# Fitting a nanobody to a DUF1858 surface

How does a binder cover a greasy patch with a charged rim? This site on a bacterial DUF1858 domain-containing protein is rich in methionine and isoleucine, which are readily buried, but it also holds lysines and polar groups that are costly to take out of water.

Every structure and outcome here is computed, with no measured affinities behind them.

Target sequence: MKEISLKKSIYQLCTAYPELIELMKELGFVNITKPGMLQSMGKIMTIPKGCRTMKIPLEKVKEHLTSHGFKIID

Starting nanobody: EVQLVESGGGVVQPGGSLRLSCAASGFTFSSYVMAWYRQAAGIERELIASINFNGATYYVDSVKGRFTISRDNSENTMYLQMNSLRAEDTGLYYCARLDMRTWGPDYWGQGTLVTVSS

Modelled complex:
């Protein structure tokens, strides 16, 4: 079971679990794979903040992550 | 309207230094992640450095240790100090504003040309 905290930056989460990069792209973070974007934008963004900014339902993101073996601990 | 104006480009010998400036207007500069991109002939613009609104920086490996990005929010200006320049640093240097919603550039300057040659 892979645990993630929604308080961590997207950069921290994807560094811990590189498979999250593609999951996040599928959820609407379409430029996360562009060179340097994870290291720049990902360090100032969390999943809840990104959901608000991109108008993606947070519960949709949570369901997608849990269906792929992640446990959200907060 | 958003405007980004680069300056400071020129011709310099290998090993030399240049300082680029990007003057910004038309938006709240301090609220945006800003970046320098470089375009060599025949290839796409590539991100070379970025600076977050909290001052944190990112550099691609090819410029790390030689280039320094900085910003002065009171002057709405971003800088790129380029030291130990090499021939492969030749290209058009663009200032870009990064958009939090798309994670990509939404505005560009016109570019300033840097030529490193003997």
């Amino acid at each position: 079971m892979k645990e993630i905290s929604l308080k961590k930056s997207i950069y921290q989460l994807c560094t811990a679990y590189p498979e999250l990069i593609e999951l996040m792209k599928e959820l609407g973070f379409v430029n996360i794979t562009k060179p340097g974007m994870l290291q720049s934008m990902g360090k100032i963004m969390t999943i809840p903040k990104g959901c608000r900014t991109m108008k993606i339902p947070l519960e949709k993101v949570k369901e997608h992550l849990t269906s792929h073996g992640f446990k959200i601990i907060d | 309207e958003v405007q980004l104006v680069e300056s400071g480009g020129g011709v310099v010998q290998p090993g030399g230094s240049l300082r680029l400036s990007c003057a910004a207007s038309g938006f709240t500069f301090s609220s945006y992640v800003m970046a320098w991109y470089r375009q060599a002939a025949g290839i796409e613009r590539e991100l070379i450095a970025s600076i977050n609104f909290n001052g944190a920086t990112y550099y691609v490996d090819s410029v790390k240790g030689r280039f320094t990005i900085s910003r002065d929010n009171s002057e709405n200006t971003m800088y790129l100090q380029m030291n130990s320049l090499r021939a492969e640093d030749t290209g058009l240097y663009y200032c870009a504003r990064l958009d939090m919603r798309t994670w990509g550039p939404d505005y560009w300057g016109q570019g300033t040309l840097v030529t490193v040659s003997s």

Numbering is sequential along each chain. Each step mutates the reference, the best nanobody so far, and mutations carry forward only when a variant becomes the new reference.

## 1. Gly104Glu

Q: Gly104, in the binder's CDR3 loop, grazes target Met37. What does Gly104Glu do?

A: Predicted binding is essentially unchanged. Glu104 forms a salt bridge with target Lys34, which may only repay the cost of desolvating the charges.

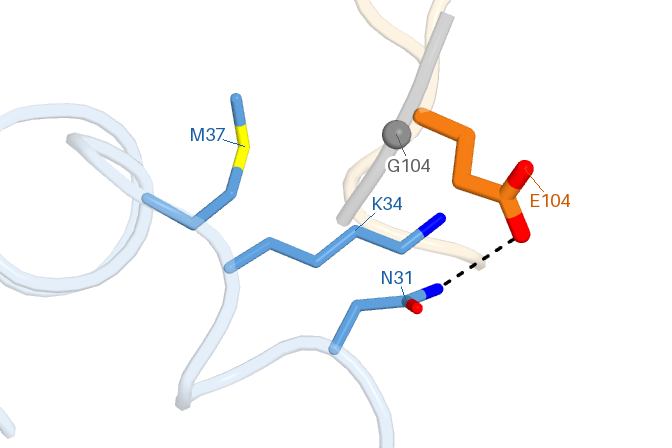
Gly104Glu, with the old residue in gray, the new in orange, and target Asn31, Lys34 and Met37 in blue. The close-ups each come from a single predicted structure, whose polar contacts are dashed; the description keeps to bonds found in a majority of the models.

## 2. Val33Leu, Leu98Ser, Arg101Tyr

Q: Val33 in CDR1 and Leu98 in CDR3 rest on target Met41, while Arg101 meets target Thr53. How do Val33Leu, Leu98Ser and Arg101Tyr fare together?

A: They are predicted to diminish binding greatly. No reliable bound structure emerges, so disturbed packing around Met41 is only a guess.

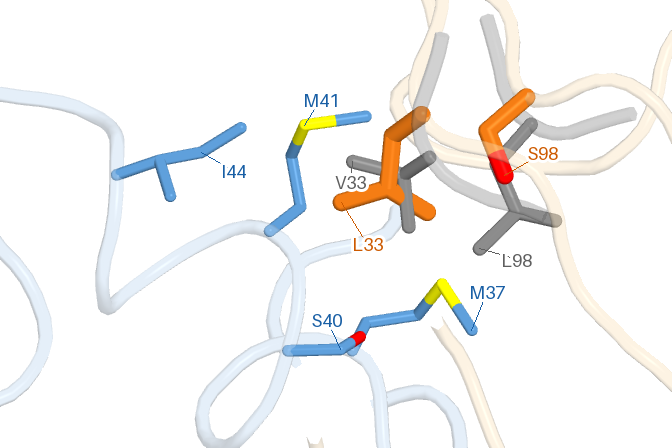
Val33Leu and Leu98Ser beside target Met37, Ser40, Met41 and Ile44.

## 3. Ala56Ile, Met100Leu, Thr102Asn

Q: Ala56 in CDR2 has no consistent partner. In CDR3, Met100 lies against target Met41, Ile44 and Met45, and Thr102 makes a backbone hydrogen bond to target Asn31. What follows from Ala56Ile, Met100Leu and Thr102Asn?

A: The set is predicted to be harmless, without benefit. Ile56 brushes target Lys43, Leu100 keeps methionine's partners, and the hydrogen bond persists, suggesting an equivalent interface.

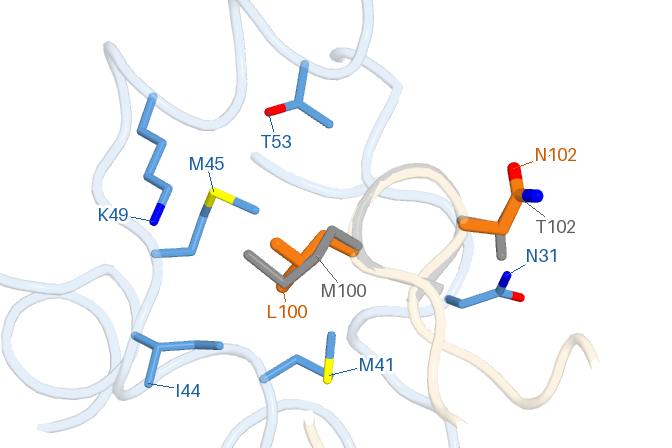
Met100Leu and Thr102Asn with target Asn31, Met41, Ile44 and Met45.

## 4. Thr102Asn

Q: Thr102 hydrogen-bonds to target Asn31. What does Thr102Asn do alone?

A: It is computed to be neutral. The bond remains, probably because a backbone interaction depends little on this side chain.

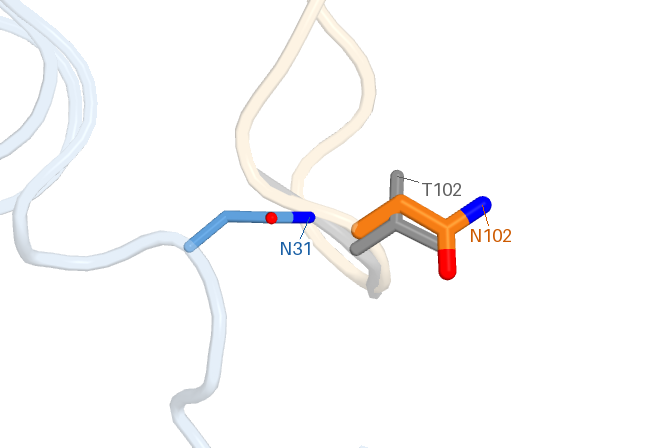
Thr102Asn next to target Asn31.

## 5. Trp103Tyr

Q: Trp103 in CDR3 sits among target Ile10, Ile32, Met37, Met41, Gly42, Met45 and Met54. What happens with Trp103Tyr?

A: Predicted binding is far weaker, and the nanobody cannot be placed with confidence. Tyrosine's smaller ring and polar hydroxyl may suit this hydrophobic pocket poorly.

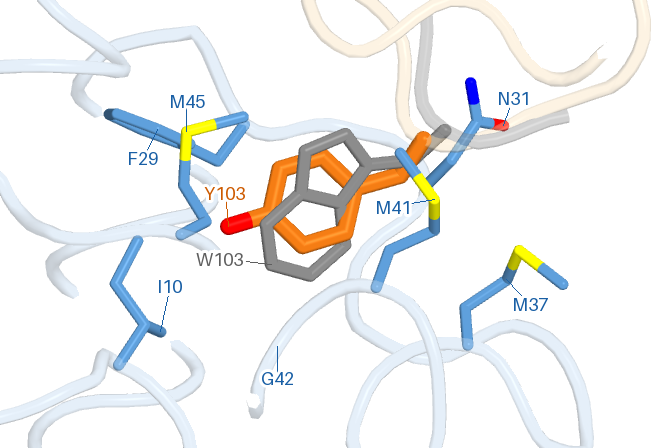
Trp103Tyr amid target Ile10, Phe29, Met37, Met41 and Met45.

## 6. Trp103Leu

Q: With Trp103 occupying that methionine-rich pocket, how does Trp103Leu compare?

A: It brings a large predicted loss. Leu103 touches target Phe29, Met41 and Met45 but gives up tryptophan's other partners, while binder framework residue Leu47 gains target Met37. Hydrophobicity without the broad indole ring seems insufficient.

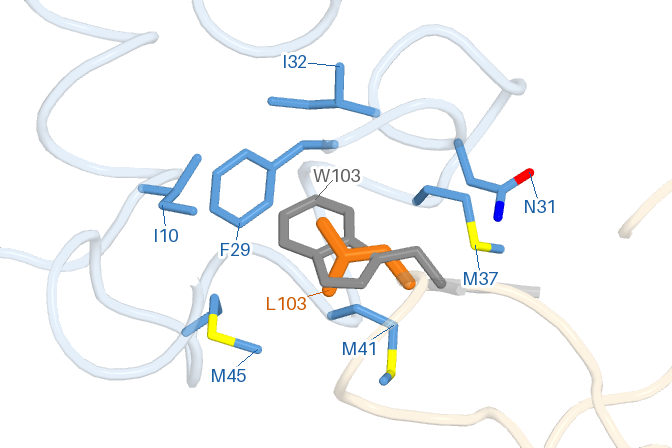
Trp103Leu amid target Ile10, Phe29, Ile32, Met37, Met41 and Met45.

## 7. Ser50Gly, Asn52Asp, Tyr58Glu

Q: In CDR2, Ser50 skims target Ser40, Asn52 meets target Ile44, and Tyr58 covers target Gly36 and Gln39. What comes of Ser50Gly, Asn52Asp and Tyr58Glu?

A: The combination is computed to be highly unfavorable, with no dependable binding geometry. Placing acids against uncharged surface could be costly, but no single mutation can be blamed.

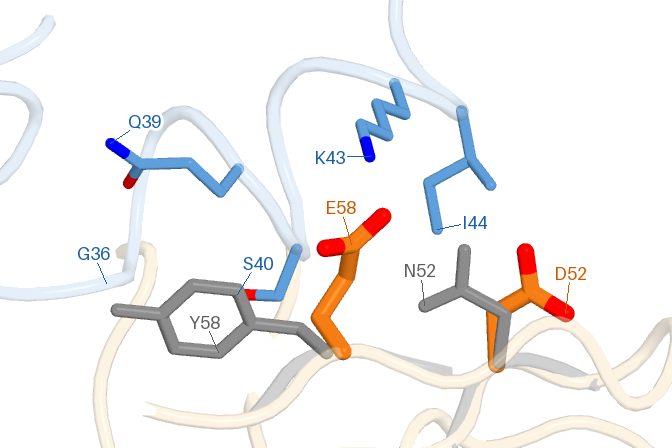
Tyr58Glu and Asn52Asp, overlaid on the earlier design's pose, near target Gly36, Gln39 and Ile44.

## 8. Met100Glu

Q: Met100 leans on target Met41, Ile44 and Met45. What is the effect of Met100Glu?

A: It is predicted to boost binding, and this variant becomes the reference. Glu100 keeps those contacts and adds a salt bridge to target Lys49. Its methylene groups apparently cover the hydrophobic surface while its carboxylate reaches the rim.

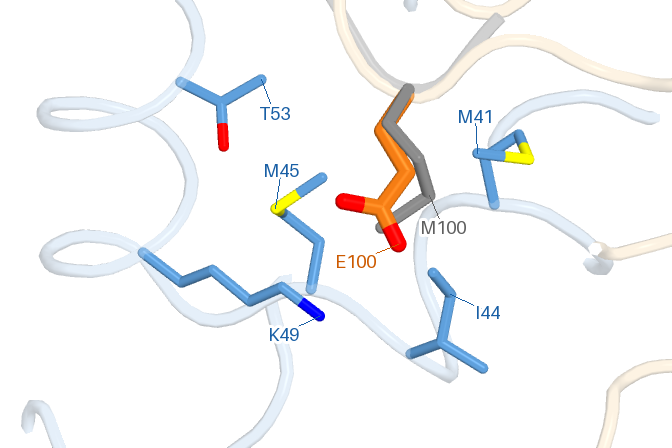
Met100Glu with target Met41, Ile44, Met45 and Lys49.

## 9. Glu100Leu

Q: Glu100 now touches that hydrophobic patch and target Lys49. What does Glu100Leu change?

A: Predicted binding is weaker, so glutamate stays. Leu100 still contacts target Met41, Ile44 and Met45, but the salt bridge disappears, and binder Val33 loses touch with target Ile44. This supports charge pairing as glutamate's likely advantage.

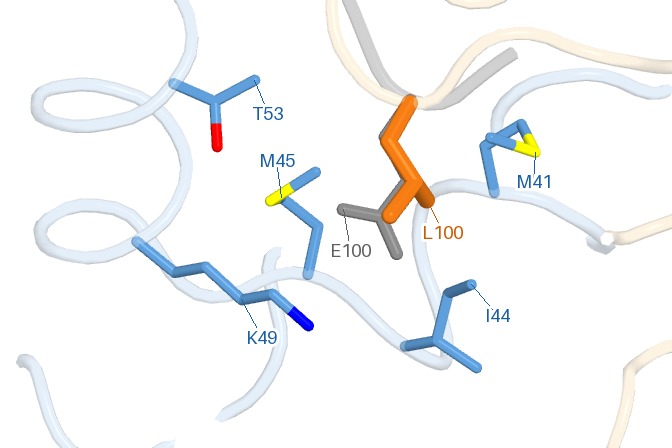
Glu100Leu with target Met41, Ile44, Met45 and Lys49.

## 10. Thr102Asn

Q: Thr102 retains its backbone bond to target Asn31. How does Thr102Asn behave alongside binder Glu100?

A: There is no clear predicted gain or loss. The bond survives, while binder Arg101 loses its contact with target Thr53, which may therefore matter little.

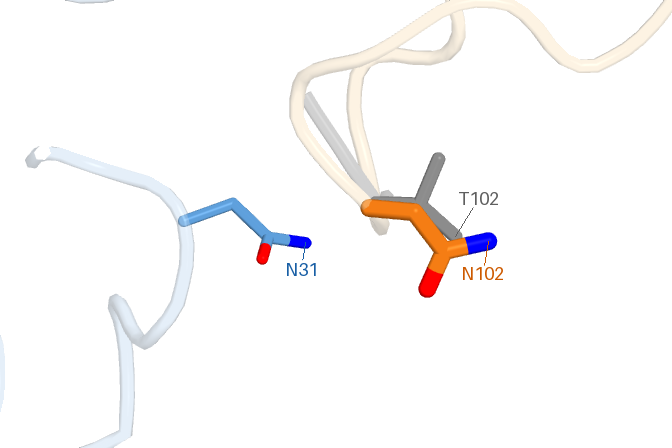
Thr102Asn beside target Asn31.

## 11. Phe53Ile

Q: Phe53 in CDR2 presses against target Ile44. What about Phe53Ile?

A: Predicted binding holds steady, and phenylalanine stays. Ile53 still meets Ile44, suggesting that a ring is optional. Elsewhere, binder Leu98 trades target Met41 for Met37, and binder Val33 and Glu100 lose contact with Ile44.

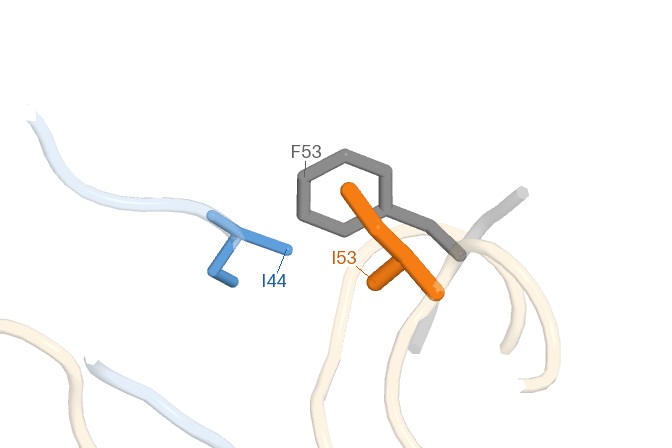
Phe53Ile beside target Ile44.

## 12. Asn52Thr

Q: Asn52 also rests on target Ile44. How does Asn52Thr fare?

A: It is predicted to be helpful and joins the reference. Thr52 has the same partner, so the contacts alone do not explain the result. Its methyl group may suit isoleucine better than an amide does.

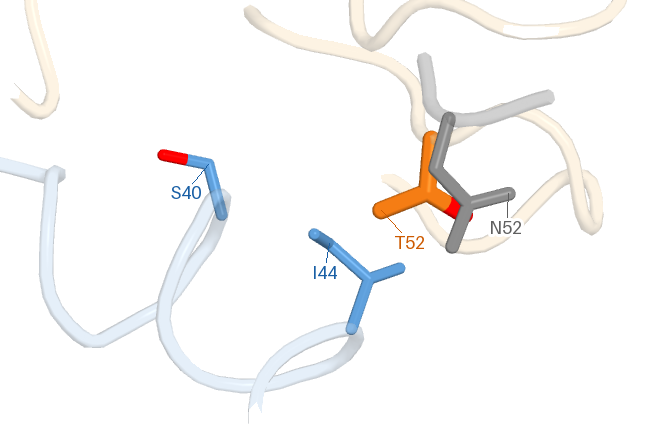
Asn52Thr near target Ser40 and Ile44.

## 13. Phe53Gly, Leu98Phe, Trp103Phe

Q: Phe53 contacts target Ile44, Leu98 contacts target Met41, and Trp103 fills the pocket. What results from Phe53Gly, Leu98Phe and Trp103Phe?

A: Together they are predicted to be very harmful. Gly53, Thr52 and Glu100 of the binder all lack contact with Ile44. Phe98 spans target Met37 and Met41, while Phe103 gains target Asn31 but loses Ile10 and Met54. Both an uncovered Ile44 and an underfilled pocket could contribute.

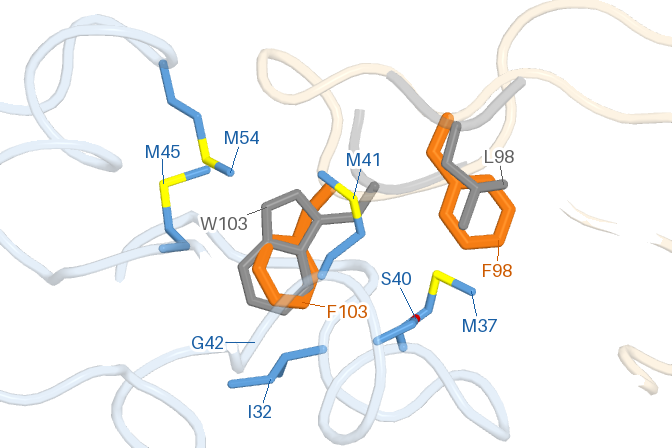
Trp103Phe and Leu98Phe with target Ile32, Met37, Met41, Met45 and Met54.

## 14. Tyr58Phe, Glu100Asp, Trp103Arg

Q: Tyr58 lies over target Gly36 and Gln39, Glu100 pairs with target Lys49, and Trp103 sits in the pocket. What do Tyr58Phe, Glu100Asp and Trp103Arg do?

A: The predicted loss is large, and no trustworthy complex emerges. Arginine's charge in a nonpolar pocket is a plausible cause, though this step does not isolate it.

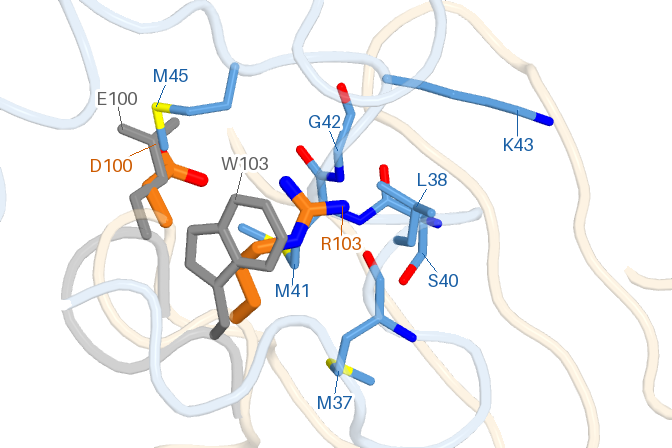
Trp103Arg and Glu100Asp, superimposed on the earlier design's pose, near target Met37, Met41 and Met45.

## 15. Ser50Val, Tyr58His, Glu100Asp

Q: Ser50 grazes target Ser40, Tyr58 meets target Gly36 and Gln39, and Glu100 stretches across the patch to target Lys49. How do Ser50Val, Tyr58His and Glu100Asp compare?

A: Predicted binding is much weaker. Val50 settles against Ser40 and His58 keeps tyrosine's partners, but Asp100 loses the salt bridge and only brushes target Met41, Met45, Thr53 and Met54. Aspartate may be too short, although the other mutations could share responsibility.

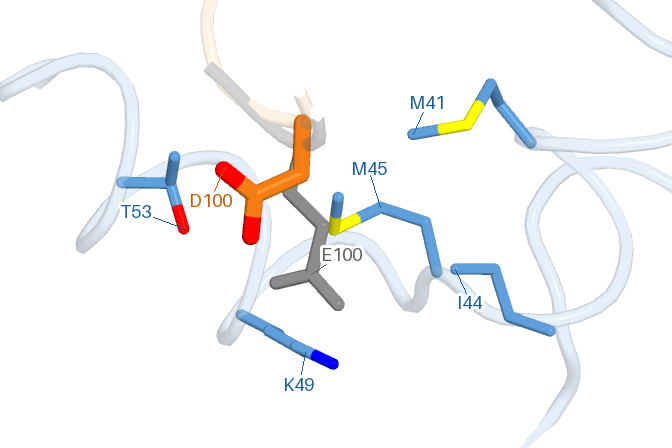
Glu100Asp with target Met41, Met45, Lys49 and Thr53.

## 16. Gly104Glu

Q: Gly104 still lightly touches target Met37. What does Gly104Glu do in the current reference?

A: Again it is computed to be neutral, and glycine stays. The salt bridge to target Lys34 forms but seems to offer little by itself.

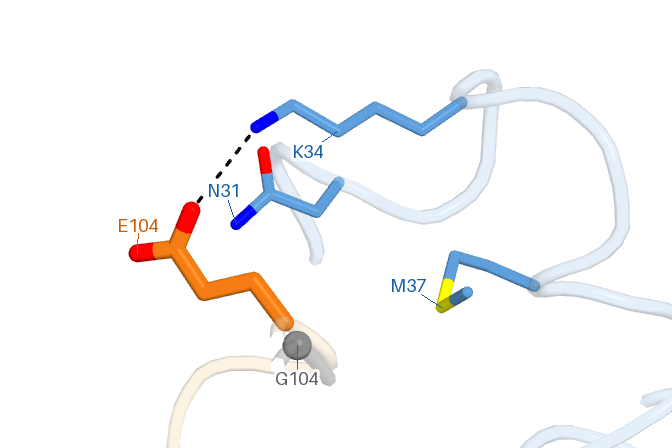
Gly104Glu near target Asn31, Lys34 and Met37.

## 17. Asp99Ser, Thr102Arg, Gly104Glu

Q: In CDR3, Asp99 skims target Met41, Thr102 bonds to target Asn31, and Gly104 grazes target Met37. What follows from Asp99Ser, Thr102Arg and Gly104Glu?

A: The set is computed to be favorable and enters the reference. Ser99 still skims Met41, Arg102 keeps the backbone bond, Glu104 pairs with target Lys34, and binder Leu98 gains Met37. Because Gly104Glu alone is neutral, the other mutations probably contribute, perhaps by offsetting the loop's negative charge.

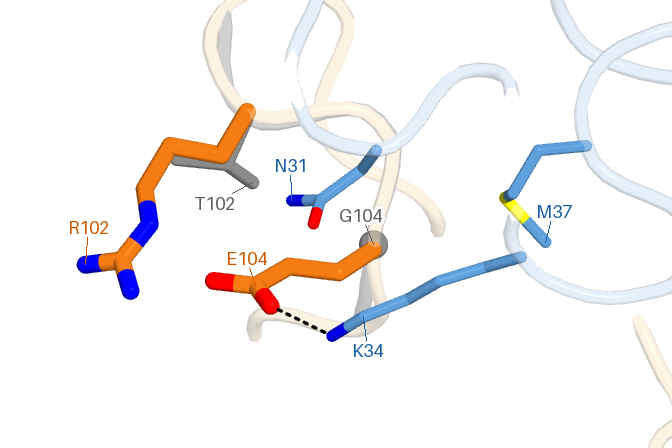
Gly104Glu and Thr102Arg near target Asn31, Lys34 and Met37.

## What the target wants

The best design overall carries Asn52Thr, Asp99Ser, Met100Glu, Thr102Arg and Gly104Glu. Its interface is confidently modelled, and its predicted binding is far stronger than the starting nanobody's.

Final sequence: EVQLVESGGGVVQPGGSLRLSCAASGFTFSSYVMAWYRQAAGIERELIASITFNGATYYVDSVKGRFTISRDNSENTMYLQMNSLRAEDTGLYYCARLSERRWEPDYWGQGTLVTVSS

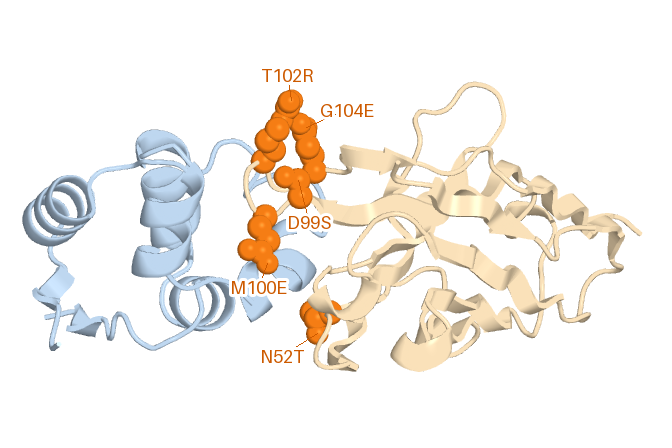
The final complex, with the target pale blue, the binder pale orange and the mutated side chains as orange spheres.

The predictions favor an interface built around CDR3. Binder position 103 calls for tryptophan in the methionine-rich pocket, and position 100 for glutamate, long enough to cross the hydrophobic patch and reach target Lys49. Position 102 keeps its backbone bond with varied side chains, while Glu104 appears in a predicted gain only alongside Ser99 and Arg102.

Around that core, the models favor threonine at binder position 52 and a hydrophobic side chain at 53, both against target Ile44. Binder Val33, Leu98 and Tyr58 supply further packing, though their individual importance is untested. The changes to avoid, by these predictions, are shrinking Trp103 and removing Glu100's charge. Evidence from combined mutations also cautions against aspartate at 100, a charge in the pocket, and acids at 52 and 58.